# Exploring a nanobody interface on a Trinickia DUF971 protein

The nanobody covers a surface of strands and neighbouring loops on a DUF971 domain-containing protein from Trinickia. This surface offers hydrophobic side chains, arginines and backbone groups available for hydrogen bonding.

Target: METPQRIALNRTVRTLTVHWQDGRVDEFSDSTLRANCPCSACRRIRLQGGTIAIADEVAVFGIQPMGYGIQLVFSDGHSQGIYPWVYLDALAPRALVLQT

Starting nanobody: QVQLQESGGGLVQPGGSLRLSCAASGLVSRIYGMGWFRQAPGKEREFVAMIDKSGGSTDYADSVKGRFTISRDNGKNTVYLQMDSLKPEDTAVYYCAAAKDYYVEIYPGSSSISWGQGTQVTVSS

A model of the two together, with the target as the first chain:
């Protein structure tokens, strides 16, 4: 299991950036993280074919590391999701950005 | 280090009001937002409200919208939570939180949030 070295929060542009131990850097929009919240309620909505209603301005207020992942606290009041490192890795946009 | 001190909690009847205060000290130049969370017995800490360092952007949990107002003292590192129309389900320990404009190193005990000690709010007839 790959554990990040650090995570950077930028509420102004509403992004979360994971700096992995191997030097990889993955940037996520806060709205994408909110839409993909892995808590049981959000997962149930997606499995039933629905979508999670998200305010355009949603941002991550803060994070709480949990050993195997992080709890994200969002500005819309949603904090039920814990994002395992393997889940963040699977959500990450990949190295195609480096080809441009 | 950022130190946070809450005040203003207490016992109040349903429909009543309280105003919480939180003063930040220490390395306050890195704070980009402050807010309030609460934790009822046997439940996880939940978001209540936040305000950015400019004072122009506020966010609220749906459960408190229209009843609670977060504000900040002009030129100071103090935030307030005005709580009106209080209900028994608002009973909790209320924690002040400061979000830092920086990155979080990942190790046991790390966090992007500095927490106060908490102040008890009890809404009971």
């Amino acid at each position: 299991m790959e554990t990040p070295q650090r995570i950077a929060l930028n509420r102004t542009v509403r992004t979360l950036t994971v700096h992995w131990q191997d030097g990889r850097v993955d940037e996520f929009s806060d709205s994408t993280l909110r839409a993909n919240c892995p808590c049981s309620a959000c997962r149930r909505i997606r499995l039933q074919g629905g979508t999670i209603a998200i305010a355009d301005e949603v941002a991550v207020f803060g994070i709480q590391p949990m050993g195997y992942g992080i709890q994200l606290v969002f500005s819309d009041g949603h904090s039920q999701g814990i994002y395992p490192w393997v889940y963040l890795d699977a959500l990450a946009p990949r190295a195609l950005v480096l080809q441009t | 280090q950022v130190q946070l001190q809450e005040s203003g909690g207490g016992l109040v009847q349903p429909g009543g009001s309280l105003r919480l205060s939180c003063a930040a000290s220490g390395l306050v130049s890195r704070i980009y937002g402050m807010g309030w969370f609460r934790q009822a017995p046997g439940k996880e800490r939940e978001f209540v409200a936040m305000i950015d360092k400019s004072g122009g952007s506020t966010d609220y949990a749906d459960s408190v919208k229209g009843r609670f107002t977060i504000s900040r003292d002009n030129g100071k590192n103090t935030v307030y939570l005005q709580m009106d129309s209080l209900k028994p389900e608002d009973t909790a320990v209320y924690y002040c939180a400061a979000a830092k404009d920086y990155y979080v190193e990942i190790y046991p005990g790390s966090s992007s949030i500095s927490w106060g000690q908490g102040t008890q709010v009890t809404v009971s007839s």

All structures and binding effects here are computed, and none is measured. Numbering runs sequentially along each chain rather than following an antibody scheme. Every mutation is in the nanobody, and each candidate is made from the running best.

## p.Met50Ser

Met50 in CDR2 rests against target Arg11 and Phe61. With serine there, the candidate scores level with the starting design, which remains the running best. Ser50 only grazes target Phe61, but the nanobody shifts and its Phe47 reaches target Val73 and Ser79, perhaps offsetting the loss.

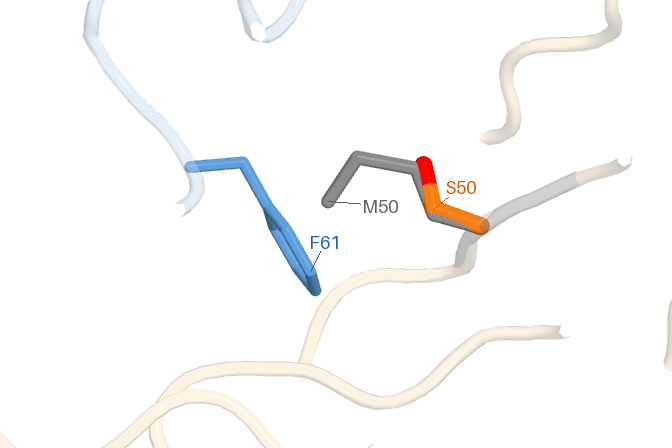
p.Met50Ser near target Phe61, with the old binder overlaid on the new pose, the old side chain gray, the new orange and the target blue. Dashes in these pictures mark polar contacts in a single prediction; a bond that most other predictions lack is treated as absent in the text.

## p.Ser112Ala and p.Ile113Val

In CDR3, Ser112 hydrogen-bonds to the backbone of target Ile63, while Ile113 lies against target Phe61 and Gly62. The pair scores below the running best. No reliable binding position emerges. Losing a hydroxyl and trimming a hydrophobic side chain could each contribute.

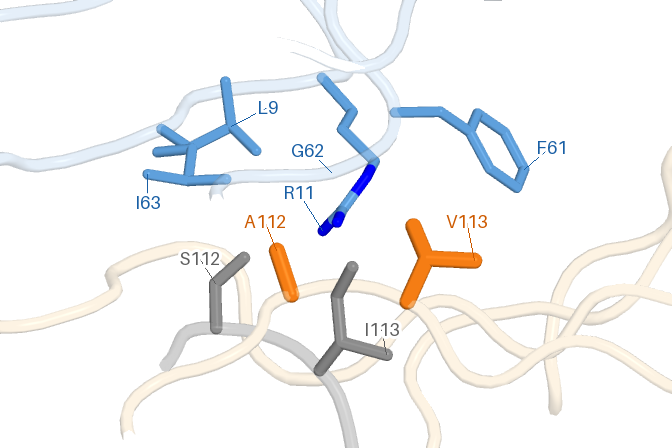
p.Ser112Ala and p.Ile113Val beside target Phe61, Gly62 and Ile63.

## p.Ser112Phe

Here Ser112, bonded to target Ile63, changes alone. The candidate is predicted to bind more weakly and cannot be placed with confidence. Phenylalanine has no hydroxyl, and its ring may be too bulky so near the target backbone.

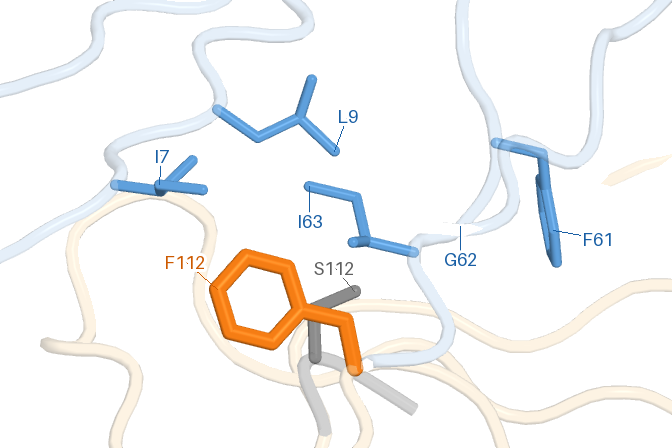
p.Ser112Phe with target Ile7, Leu9 and Ile63.

## p.Asp52Arg and p.Val104Gly

Asp52 in CDR2 brushes target Arg11. Val104 in CDR3 pairs its backbone with target Ile7 and contacts target Ile63. This candidate scores below the running best, and its placement is uncertain. Arginine might repel target Arg11, or glycine might loosen the paired strand.

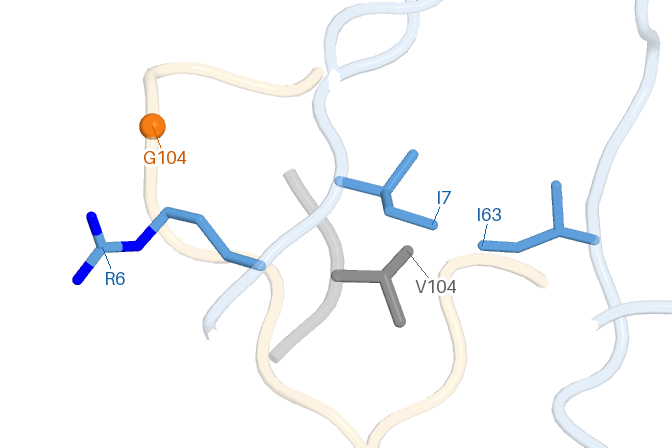
p.Val104Gly overlaid on the earlier pose, with target Arg6, Ile7 and Ile63.

## p.Tyr32Ile

Tyr32 in CDR1 leans on target Arg11 and hydrogen-bonds to the backbone of target Phe61. The isoleucine version is predicted to bind more weakly, with no dependable pose. A branched side chain probably matches arginine's flat end less well than a ring does.

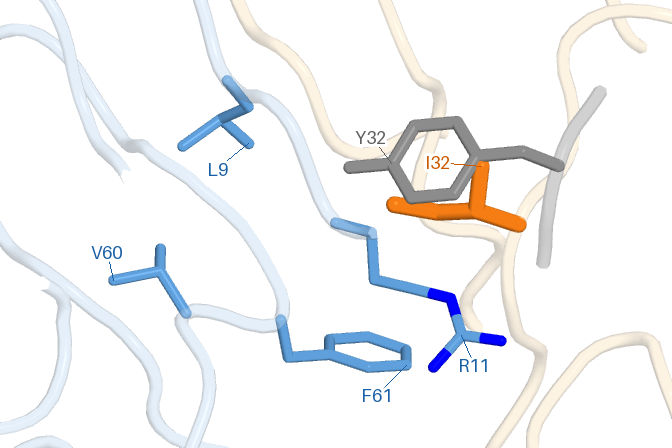
p.Tyr32Ile near target Arg11 and Phe61.

## p.Asp59Asn

Asp59 in CDR2 makes only glancing contact with target Arg11 and Ser75. The candidate scores above the starting design and becomes the running best.

Asn59 hydrogen-bonds to the backbone of target Ser75 and settles against target Ser75 and Asp76. The likely reason is that an amide can donate a hydrogen bond and brings no negative charge near the target's aspartate. The pose also shifts: the backbones of nanobody Lys100, Asp101 and Tyr102 now bond to target Arg11, while nanobody Phe37 and Ala97 draw away from target Phe61. Even a small substitution can rearrange distant contacts.

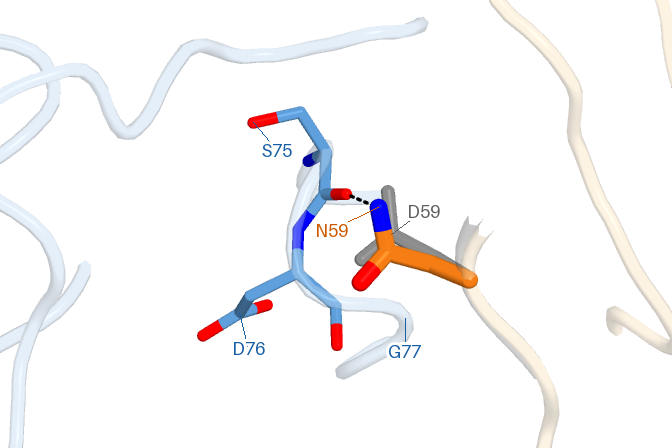
p.Asp59Asn beside target Ser75, Asp76 and Gly77, with the old binder overlaid on the new pose.

## p.Asn59Leu

Leucine replaces Asn59, the partner of target Ser75 and Asp76. The result scores below the running best. Leu59 still touches target Ser75 but forms no hydrogen bond, suggesting that asparagine contributes more than the removal of a charge.

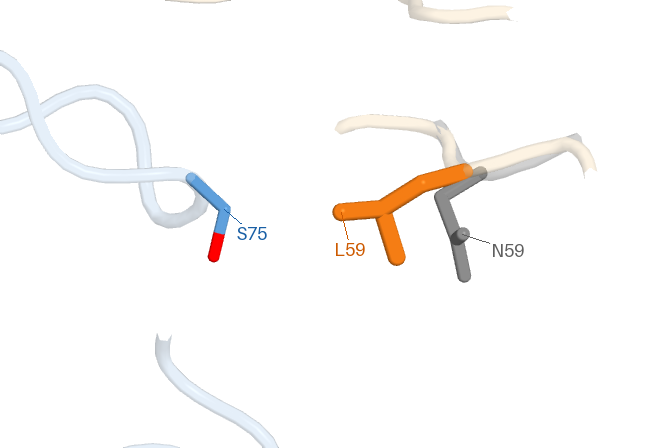
p.Asn59Leu at target Ser75, with the old binder overlaid on the new pose.

## p.Tyr102Asp, p.Glu105Ile and p.Ser110Trp

Within CDR3, Tyr102 pairs its backbone with target Arg11, Glu105 forms a salt bridge with target Arg6 and contacts target Ala8, and Ser110 skims target Ile63 and Pro65. The triple mutant is predicted to bind more weakly. Asp102 keeps the backbone bond and Trp110 stays peripheral, while Ile105 touches target Arg6 without pairing charges. The missing salt bridge is a plausible cause, though it is not tested alone.

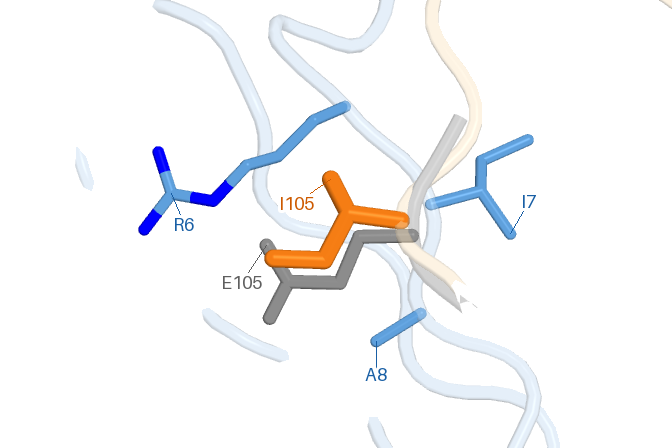
p.Glu105Ile with target Arg6, Ile7 and Ala8.

## p.Tyr32Leu and p.Glu105Leu

Tyr32 now sits against target Arg11 and Phe61, and Glu105 pairs with target Arg6. With leucine at both, the candidate scores far below the running best and has no convincing pose. Disturbing the partners of both arginines at once may explain the large drop.

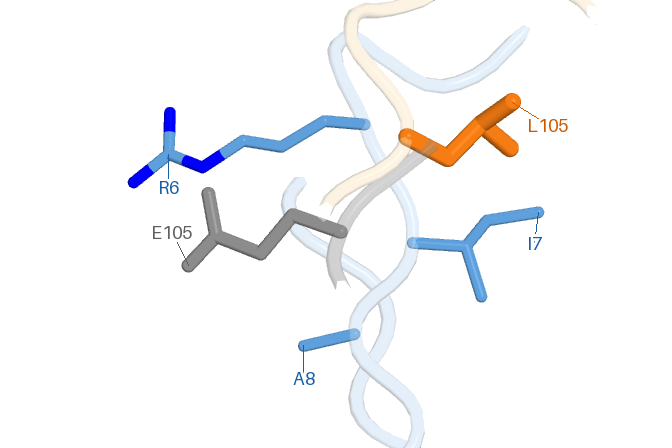
p.Glu105Leu overlaid on the earlier pose, with target Arg6, Ile7 and Ala8.

## p.Gly109Ala

Gly109 in CDR3 scarcely reaches target Pro65. With alanine, the nanobody is predicted to bind more weakly. The contacts are unchanged and do not explain this; the loop may need a backbone shape that glycine adopts more easily.

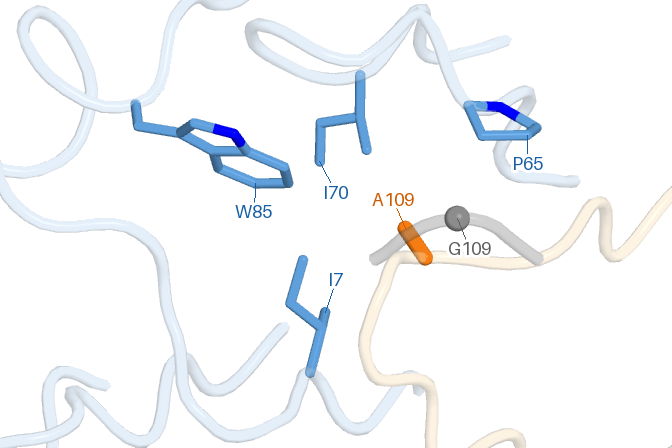
p.Gly109Ala near target Pro65, Ile70 and Trp85.

## p.Tyr103His, p.Pro108Phe and p.Ser110Thr

In CDR3, Tyr103 covers target Ala8 and Asn10, Pro108 nestles against target Thr3, Pro4 and Trp85, and Ser110 skims target Ile63 and Pro65. This combination scores far below the running best. Its binding position is unresolved. Exchanging a compact, rigid proline for a large ring may disrupt the loop, but the other mutations could share the blame.

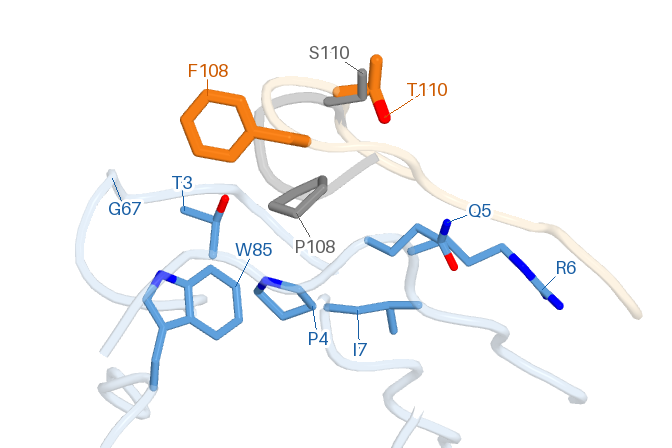
p.Pro108Phe and p.Ser110Thr near target Thr3, Pro4 and Trp85.

## p.Asp101Glu, p.Pro108Ala and p.Ser112Thr

Asp101 bonds through its backbone to target Arg11, Pro108 meets target Thr3, Pro4 and Trp85, and Ser112 bonds to target Ile63. The candidate is predicted to bind more weakly. Glu101 and Thr112 preserve the hydrogen bonds, but Ala108 no longer reaches target Thr3. Proline's fit or rigidity may matter, although its effect is not isolated.

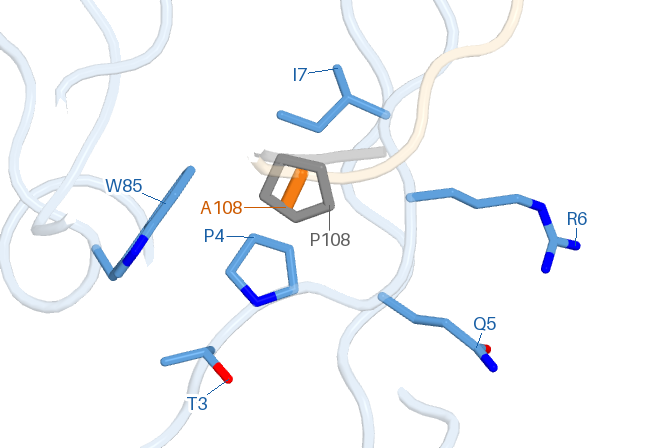
p.Pro108Ala with target Thr3, Pro4 and Trp85.

## p.Met50Ile and p.Tyr102Ala

Met50 contacts target Phe61 and Ser75, and Tyr102 pairs with the backbone of target Arg11. This candidate scores above the running best, so both mutations are carried forward. The same contacts persist, leaving the gain unexplained. Isoleucine may fill the space with less flexibility, and a backbone bond needs no tyrosine ring, but neither mutation can be credited alone.

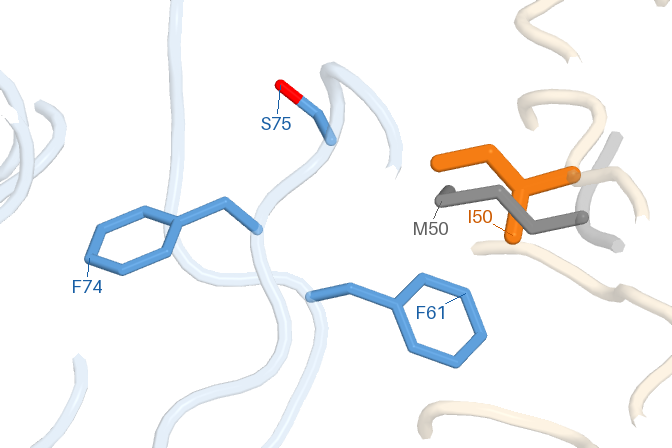
p.Met50Ile beside target Phe61, Phe74 and Ser75.

## p.Ala97Thr and p.Ser110Asp

In CDR3, Ala97 grazes target Phe61, as Ser110 does target Ile63 and Pro65. Predicted binding is about the same, and the running best stands. Both replacements remain on the fringe of the interface, which probably explains the tolerance.

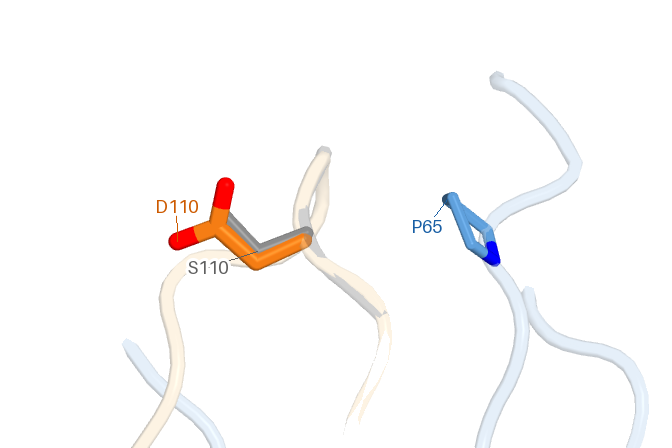
p.Ser110Asp near target Pro65.

## p.Gly35Ala, p.Lys100Tyr and p.Asp101Gly

Gly35 in CDR1 hardly meets target Phe61, while the backbones of Lys100 and Asp101 bond to target Arg11. The candidate is predicted to bind more tightly and becomes the running best.

Ala35 now presses on target Phe61, and nanobody Ala97 regains contact with that ring. Gly101 keeps its backbone bond, whereas Tyr100 only brushes target Arg11. Snugger packing around the phenylalanine is a reasonable explanation, but the three mutations are tested only together.

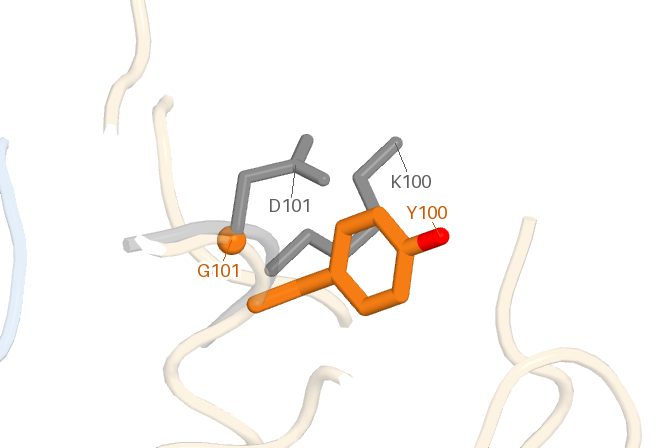
p.Lys100Tyr and p.Asp101Gly, with no target residue close enough to draw.

## p.Val28Thr and p.Tyr32Phe

In CDR1, Val28 has no consistent target contact, and Tyr32 rests on target Arg11. The pair scores on a par with the running best and is not retained. Phe32 keeps the arginine contact, suggesting that in this pose the ring matters more than the hydroxyl.

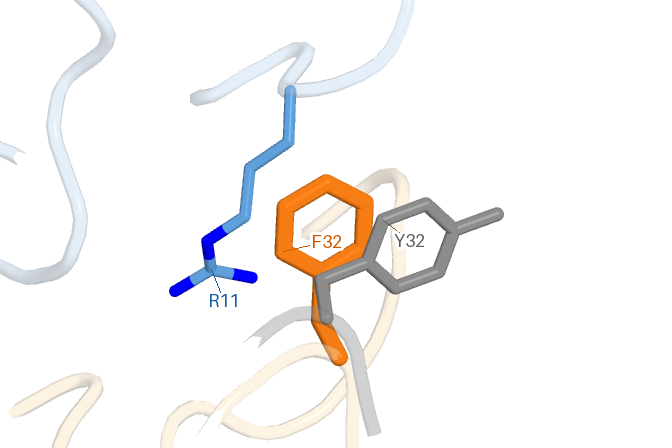
p.Tyr32Phe against target Arg11.

## p.Val28Thr, p.Tyr32Phe and p.Ser54Arg

The same pair is joined by a mutation at Ser54, a CDR2 residue with no lasting target contact. Predicted binding is again essentially unchanged, and the running best stays. Phe32 still meets target Arg11, while Arg54 finds no stable partner, probably explaining why it adds nothing.

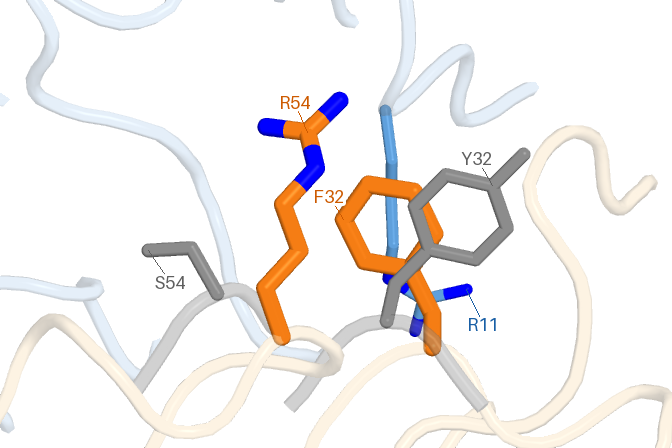
p.Tyr32Phe and p.Ser54Arg with target Arg11.

## The resulting design

The overall best carries p.Gly35Ala, p.Met50Ile, p.Asp59Asn, p.Lys100Tyr, p.Asp101Gly and p.Tyr102Ala. It scores far above the starting design, and its interface is modelled with moderate confidence.

Final nanobody: QVQLQESGGGLVQPGGSLRLSCAASGLVSRIYGMAWFRQAPGKEREFVAIIDKSGGSTNYADSVKGRFTISRDNGKNTVYLQMDSLKPEDTAVYYCAAAYGAYVEIYPGSSSISWGQGTQVTVSS

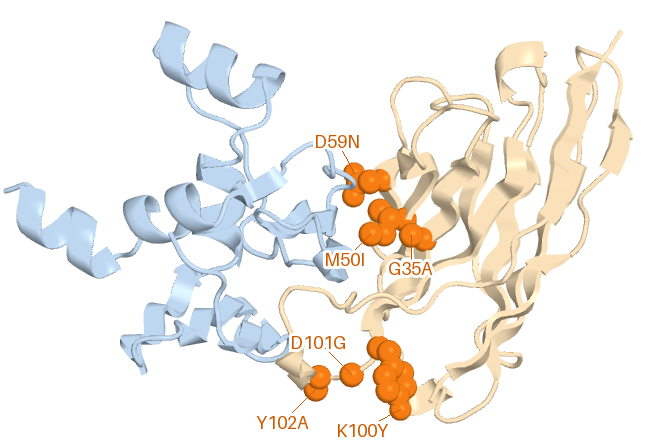
The final complex, with the target pale blue, the nanobody pale orange and mutated side chains as orange spheres.

## What this target wants

The predictions favor a CDR3 that pairs with the target's backbone: nanobody Ala102, Val104, Ile106 and Ser112 bond to target Arg11, Leu9, Ile7 and Ile63, respectively. They also favor nonpolar side chains around target Phe61, supplied by nanobody Ala35, Ile50, Ala97, Ala99 and Ile113.

Elsewhere, the preferred nanobody has an aromatic ring at position 32 for target Arg11, asparagine at 59 for the backbone of target Ser75, glutamate at 105 for target Arg6, and proline at 108 against target Pro4 and Trp85. Support for the last two comes only from combined mutations.

The predictions argue against aliphatic residues at nanobody positions 32 and 105, aspartate or leucine at 59, a bulky ring at 112, and changes to the Pro108–Gly109 segment.